# Editing a nanobody against a bacterial CoA-binding protein

The target is a bacterial CoA-binding domain-containing protein. All structures and binding outcomes here are a model's predictions, not measurements.

Target sequence: MDIAKLLTTYKHIAIVGISEKPDRASHAVARYLIHAGYTIYPVNPTLSSVLGLECWPSLSDIPAEKRERIEIVNIFRKPQDVPPVVDEAIAIGAKTIWMQLGITNEAAAEKARKAGLDVVQNRCISVEHMHLVS

Starting nanobody: EVQLQESGGGLVQAGGSLRLSCAASGSISNAFLVGWYRQAPGKQREVVAVIIGSDLIYYVDSVKGRFTISRDNAKNTVYLQMNSLKPEDTAVYYCNVYDYETGKNSEWGKGTLVTVSS

Structure prediction before any mutation:
Amino acid sequence: MDIAKLLTTYKHIAIVGISEKPDRASHAVARYLIHAGYTIYPVNPTLSSVLGLECWPSLSDIPAEKRERIEIVNIFRKPQDVPPVVDEAIAIGAKTIWMQLGITNEAAAEKARKAGLDVVQNRCISVEHMHLVS
Amino acid sequence: EVQLQESGGGLVQAGGSLRLSCAASGSISNAFLVGWYRQAPGKQREVVAVIIGSDLIYYVDSVKGRFTISRDNAKNTVYLQMNSLKPEDTAVYYCNVYDYETGKNSEWGKGTLVTVSS
């Protein structure tokens, strides 16, 4: 499924590695996506809330009725920390792995593809969304 | 309501350099996405470079390693340093900012024409 189709089809996005600092890209991207009409599920083990939303330590810690709706898992983590997030994304039934700009892990991407997920690497989700509406 | 004015375009030979400037009418310190875009004749406007927050910069593949975007919030100015210019870089260049407090982009200005001759 191409990027345009992913962004028009799905509405529920987990942001793994979201920062509480307003000037960080993970925070800015989350705020952009909220304004664009997406439902955001913040994930960071050091935070209980961000952007007025509950923040969960992991994808697995999100309550079942919420986590089962998650379609895109957007990852702001170091490449070496991507594999555990992909394992969780597969386990919860997510549809897409989206590694943010500057982040790649081909072994994790291949695992996600074999599990039937779409994979985007090294792309900024907010920039890709801006291309659609421009 | 921030208004933007582009400058610094002109005629340059291939391999040359230009520095574009984008002056804002007010503070851009809260701007979440700050970018340069370009439109070649007969084509749609495309993203050239975007600063996302304080720590992430996107470049379209065709300009990576040649162009550098920067911002000076104290001067309310955005820059695009363009090196190793190619004829295919010929376009009208625009700057734009997205304000995440309002969820809206600034209005598009007239742009600044860059012409790269072979």

Numbering is sequential along each chain, not an antibody scheme. Edited residues belong to the nanobody, and the partners they touch to the target.

The nanobody sits on a largely helical surface. CDR1 rests on target Ala28, Tyr32 and Met130, while CDR2 runs from the Asp23–Arg24 loop to Leu101 and Val127. CDR3 meets target Arg31, Tyr32 and His35. This design is the current lead until a mutant outperforms it.

## Ser54 to Asn, Leu56 to Phe

Q: In CDR2, Ser54 hydrogen-bonds to target Asp23, and Leu56 lies against Ala25 and Leu101. What happens when both grow?

A: Computed binding goes down sharply. Asn54 keeps the backbone-to-backbone bond but loses the others, while Phe56 adds target Cys124. Lost bonds or crowding could be responsible.

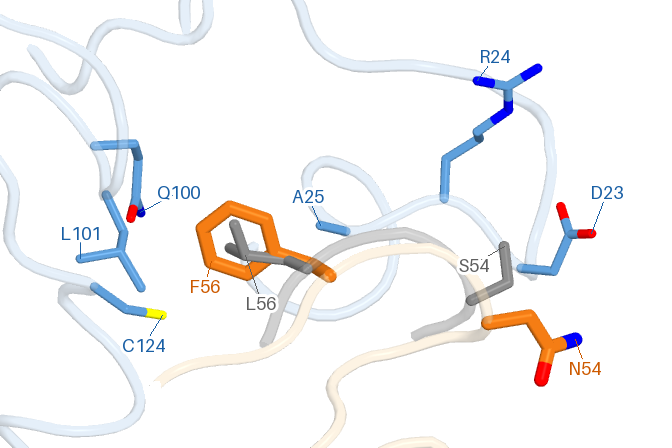
Ser54 to Asn and Leu56 to Phe near target Asp23 and Leu101, with old side chains gray, new ones orange and target residues blue. Only one of the repeated predictions is pictured each time, with dashes for its possible hydrogen bonds; the discussion ignores those that don't recur across predictions.

## Ser54 to Asp, Tyr98 to Asp

Q: Ser54 bonds to target Asp23, and Tyr98 in CDR3 touches target Tyr32. How do two aspartates fare?

A: The mutant is a far poorer predicted binder, with no reliable placement. Repulsion from target Asp23 and lost aromatic contact are both plausible causes.

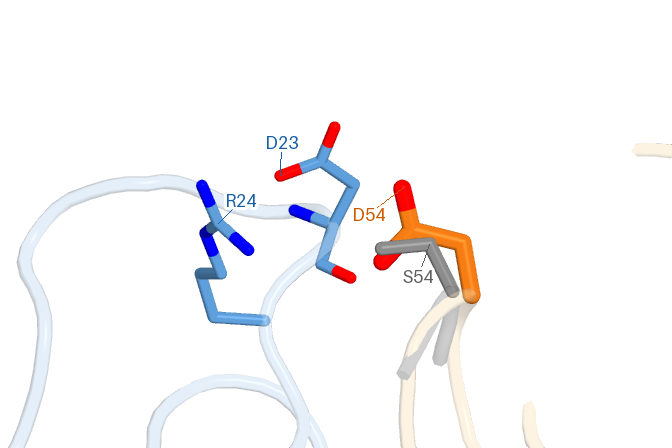
Ser54 to Asp beside target Asp23 and Arg24.

## Tyr58 to Ile

Q: Tyr58 in CDR2 covers target Leu101 and Val127. What does isoleucine do here?

A: It is far inferior by the score, and the model cannot settle on a complex. Isoleucine is hydrophobic too, so tyrosine's reach, flat ring or hydroxyl probably matters.

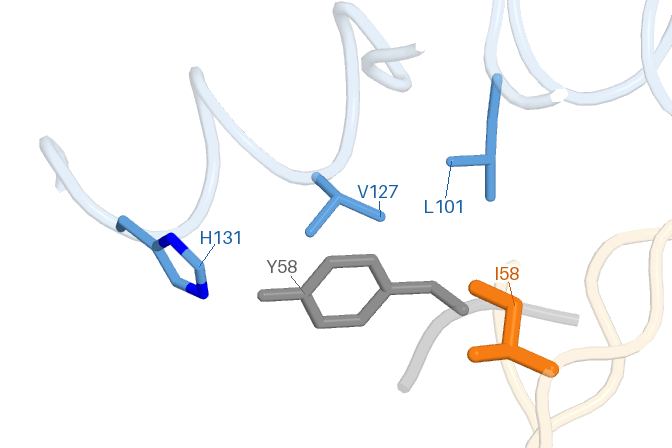
Tyr58 to Ile near target Leu101 and Val127.

## Ser54 to Pro, Tyr58 to Phe

Q: Ser54 bonds to target Asp23, and Tyr58 touches Leu101 and Val127. What follows from proline and phenylalanine?

A: Computed binding drops steeply, leaving the pose uncertain. Proline lacks a backbone NH and may disrupt the pairing with Asp23, so the missing hydroxyl at 58 cannot be judged separately.

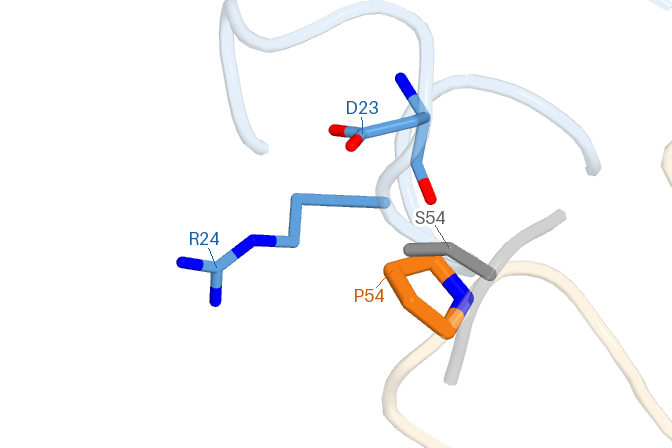
Ser54 to Pro beside target Asp23 and Arg24.

## Leu56 to Tyr, Tyr58 to Leu

Q: Both residues touch target Leu101, with Leu56 also on Ala25 and Tyr58 on Val127. What if they trade places?

A: The swap gives a much poorer predicted binder, without a trustworthy pose. Composition is unchanged, so the ring's location seems to matter.

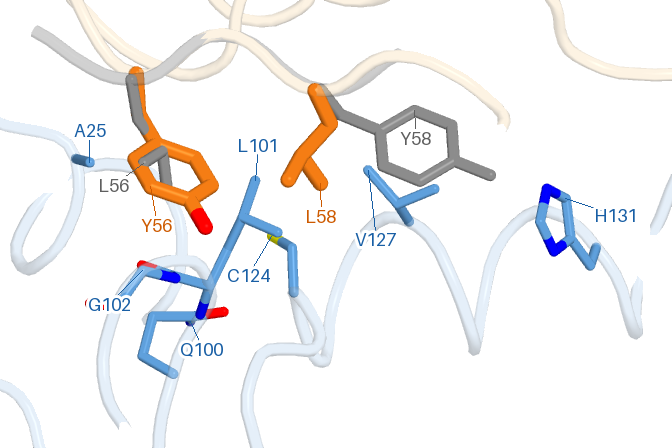
Leu56 to Tyr and Tyr58 to Leu, laid onto the earlier design's pose, near target Ala25, Leu101 and Val127.

## Phe32 to Tyr

Q: Phe32 in CDR1 rests against target Ala28 and Tyr32. What does adding a hydroxyl do?

A: Computed binding goes up, making this the current lead. The ring now meets target Pro22 and Asp23. That more polar setting may suit tyrosine, though it forms no evident hydrogen bond.

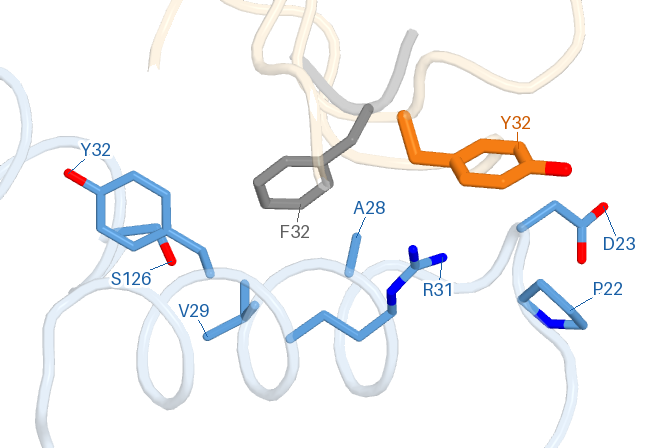
Phe32 to Tyr near target Pro22, Asp23, Ala28 and Tyr32.

## Tyr32 to Phe, Ser54 to Ile

Q: Nanobody Tyr32 touches target Pro22 and Asp23, and Ser54 bonds to Asp23. How does this less polar pair compare?

A: Computed binding is about level, so the current lead stays. Phe32 keeps both contacts. Ile54 retains only the backbone-to-backbone bond but also touches target Arg24. The edits may offset each other, and serine's hydroxyl appears dispensable here.

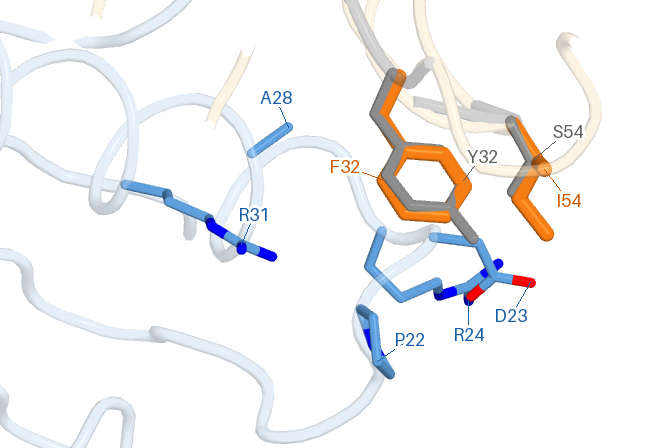
Tyr32 to Phe and Ser54 to Ile near target Pro22, Asp23 and Arg24.

## Leu33 to Phe, Asn105 to Arg

Q: Leu33 in CDR1 touches target Tyr32 and Met130, while Asn105 in CDR3 has no stable partner. What do larger residues bring?

A: The mutant is superior by the score, and both edits enter the current lead. Phe33 adds target Ala28, Val29 and Ser126, although nanobody Tyr100 loses a bond to Ala28's backbone. Arg105 finds no lasting partner, so fuller packing at 33 is the likelier, though unisolated, cause.

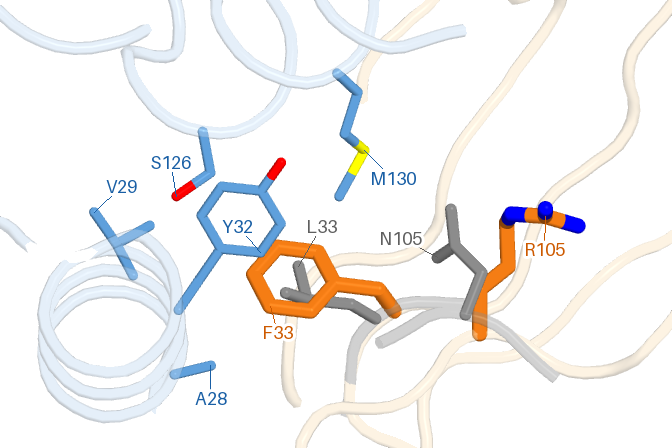
Leu33 to Phe and Asn105 to Arg, with target Ala28, Val29, Tyr32, Ser126 and Met130.

## Tyr98 to Gly, Tyr100 to Val

Q: In CDR3, Tyr98 touches target Tyr32 and Met130, while Tyr100 meets Pro22 and Arg31 and bonds to His27. What if both rings go?

A: Computed binding goes down heavily. Gly98 holds no steady contact, and Val100 makes just a backbone bond to target Arg31. The lost packing probably explains it.

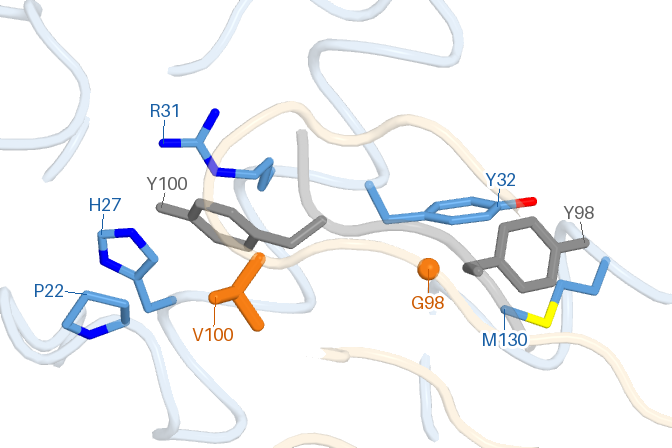
Tyr98 to Gly and Tyr100 to Val near target His27, Arg31, Tyr32 and Met130.

## Gly53 to Ala, Tyr98 to Phe

Q: Gly53 in CDR2 grazes target Asp23 and Ala28, and Tyr98 touches target Tyr32 and Met130. What comes of adding a methyl and removing a hydroxyl?

A: This better predicted binder becomes the current lead. Ala53 nestles against target Arg24 and Ala25, while Phe98 keeps both partners. Alanine may fill a gap, and phenylalanine may suit its nonpolar neighbours; either could account for the gain.

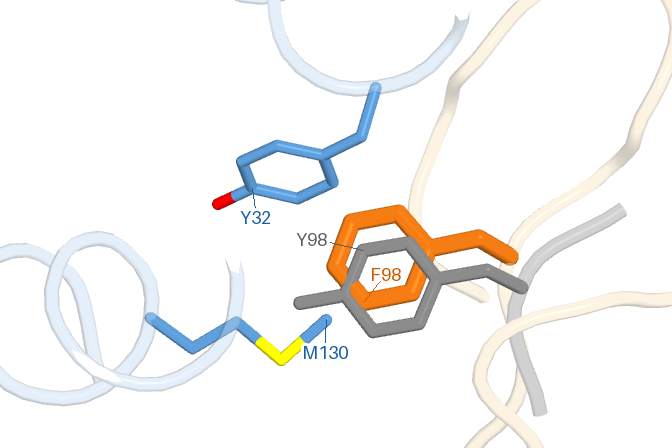
Tyr98 to Phe beside target Tyr32 and Met130.

## Tyr58 to Ser, Phe98 to Tyr

Q: Tyr58 covers target Leu101 and Val127, and Phe98 meets target Tyr32 and Met130. How do serine and tyrosine compare?

A: The pair is far inferior by the score. Ser58 loses Leu101, and Tyr98 loses Met130. Earlier leads accommodate Tyr98, which points tentatively to the shortening at 58.

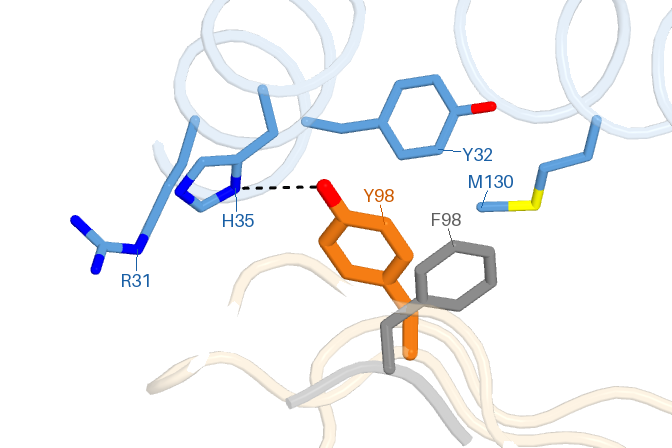
Phe98 to Tyr near target Tyr32 and Met130.

## Tyr100 to Val, Gly103 to Ser

Q: Tyr100 engages target Pro22, His27 and Arg31, while Gly103 in CDR3 skims His35. What is the effect of these edits?

A: Computed binding falls a long way. Val100 keeps only Arg31, and nanobody Phe98 slips off Met130. Ser103 gains a backbone bond to His35, which apparently cannot offset these losses.

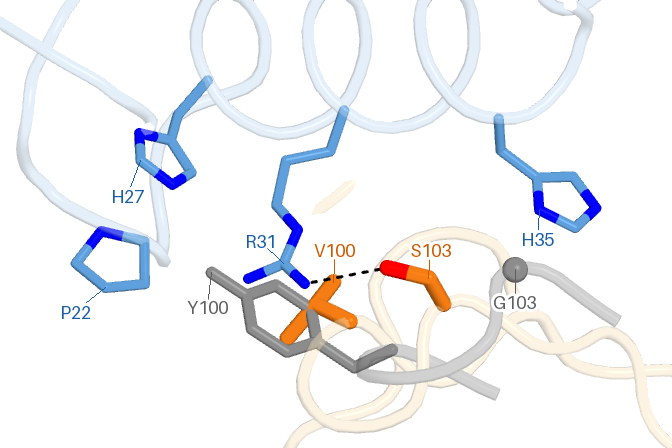
Tyr100 to Val and Gly103 to Ser near target Pro22, His27, Arg31 and His35.

## Phe33 to Leu, Tyr58 to Ser

Q: Phe33 lies among target Ala28, Val29, Tyr32, Ser126 and Met130, and Tyr58 covers Leu101 and Val127. What happens when both shrink?

A: A much poorer predicted binder results. Leu33 retains only Met130, and Ser58 just brushes Leu101. Both hydrophobic patches lose coverage, so both edits may contribute.

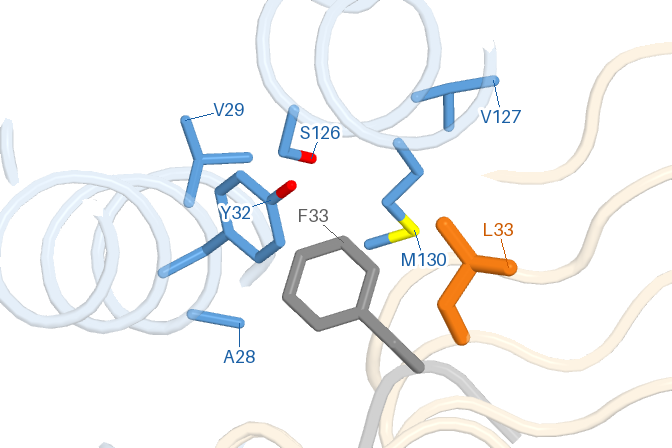
Phe33 to Leu among target Ala28, Val29, Tyr32, Ser126 and Met130.

## Arg105 to Gln

Q: Arg105 has no consistent target contact. Does its charge matter?

A: Computed binding is essentially unchanged, and the current lead keeps arginine. Gln105 also lacks a partner, supporting the inference that Phe33 drives the earlier joint gain.

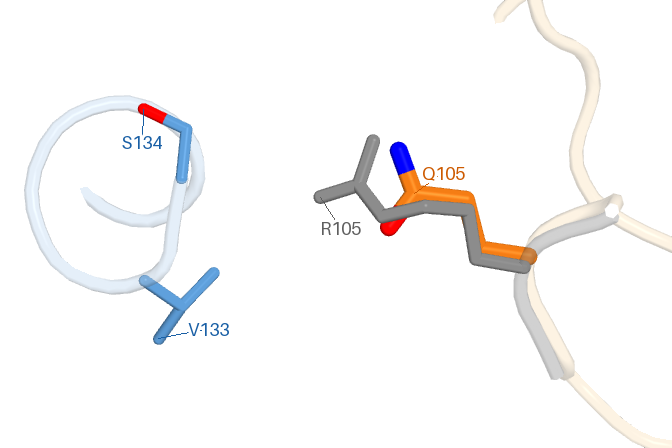
Arg105 to Gln, with target Val133 and Ser134.

## Tyr100 to His

Q: Tyr100 touches target Pro22 and Arg31, bonding to His27 and, through its backbone, to Arg31. How does a smaller ring do?

A: It is inferior by the score. His100 gains contact with Ala28 and another bond to Arg31, but loses Pro22 and His27. Tyrosine's longer reach seems more valuable.

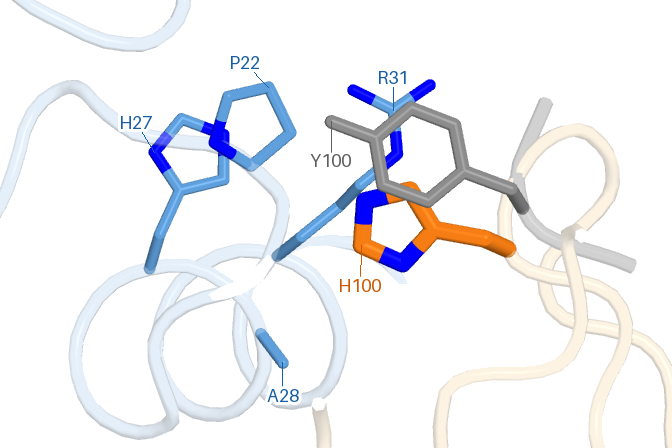
Tyr100 to His near target Pro22, His27, Ala28 and Arg31.

## Phe33 to Ile, Ala53 to Arg

Q: Phe33 spans target helices around Tyr32 and Met130, and Ala53 touches Arg24 and Ala25. What do isoleucine and arginine change?

A: Computed binding goes down drastically, and no dependable pose emerges. Isoleucine may underfill its site, while arginine may crowd or repel target Arg24.

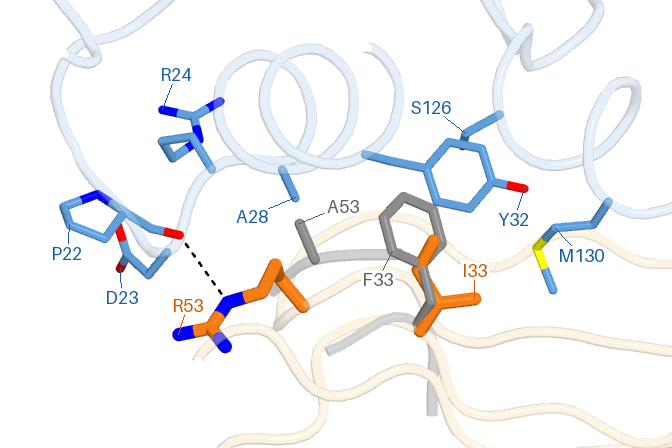
Phe33 to Ile and Ala53 to Arg near target Arg24, Tyr32 and Met130.

## Tyr32 to Ser, Arg105 to His

Q: Nanobody Tyr32 now rests on target Ala28 and Arg31, while Arg105 has no regular partner. How does this mutant fare?

A: It is comparable by the score, so the current lead stands. Ser32 loses steady contact, and His105 grazes target His35. New framework contacts with target Val127, Met130 and Ser134 may compensate.

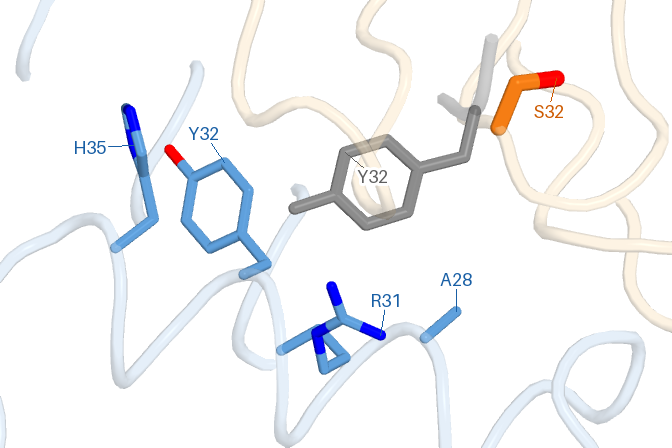
Tyr32 to Ser near target Ala28 and Arg31.

## Ser54 to Gln, Asp55 to Leu

Q: Ser54 bonds to target Asp23's backbone, while Asp55 touches Arg24 and bonds to Ala25's backbone. What do glutamine and leucine do?

A: The mutant is a far poorer predicted binder. Gln54 touches Asp23 without bonding, and Leu55 has no lasting contact. Losing this polar network probably loosens CDR2.

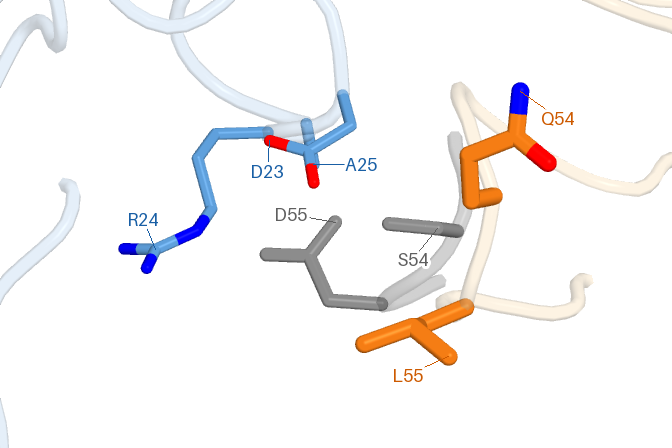
Ser54 to Gln and Asp55 to Leu beside target Asp23, Arg24 and Ala25.

## The resulting design

The best design carries Phe32 to Tyr, Leu33 to Phe, Gly53 to Ala, Tyr98 to Phe and Asn105 to Arg. It is a far better predicted binder than the start, with a confidently modelled interface.

Final nanobody: EVQLQESGGGLVQAGGSLRLSCAASGSISNAYFVGWYRQAPGKQREVVAVIIASDLIYYVDSVKGRFTISRDNAKNTVYLQMNSLKPEDTAVYYCNVFDYETGKRSEWGKGTLVTVSS

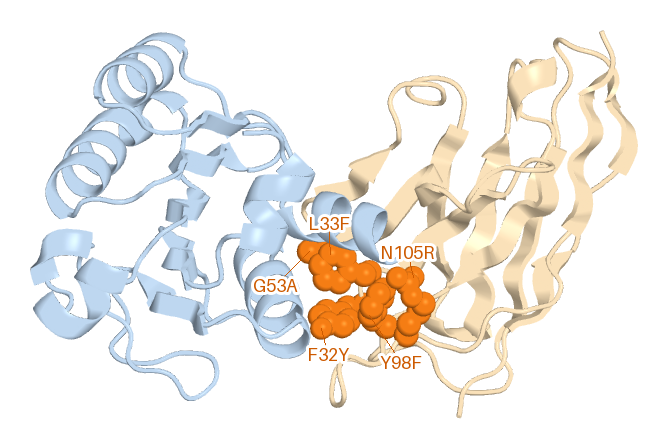
The whole final complex, target pale blue and nanobody pale orange, with side chains that differ from the start as orange spheres.

## What the target wants

The predictions favor aromatic rings at four nanobody positions. Phe33 and Phe98 cover target Tyr32 and Met130, Tyr58 covers Leu101 and Val127, and Tyr100 reaches Pro22, His27 and Arg31. Every mutant replacing Tyr58 or Tyr100 loses computed binding, though most carry a second edit.

Along target Asp23 to Ala25, the predictions favor a small Ala53, a residue at 54 that preserves backbone pairing, and a hydrogen-bonding Asp55, with Leu56 alongside. Positions 32 and 105 appear more tolerant.

The predictions argue against shrinking the four rings and, less certainly because the edits come paired, against arginine at 53, proline or aspartate at 54, leucine at 55 and an aromatic residue at 56.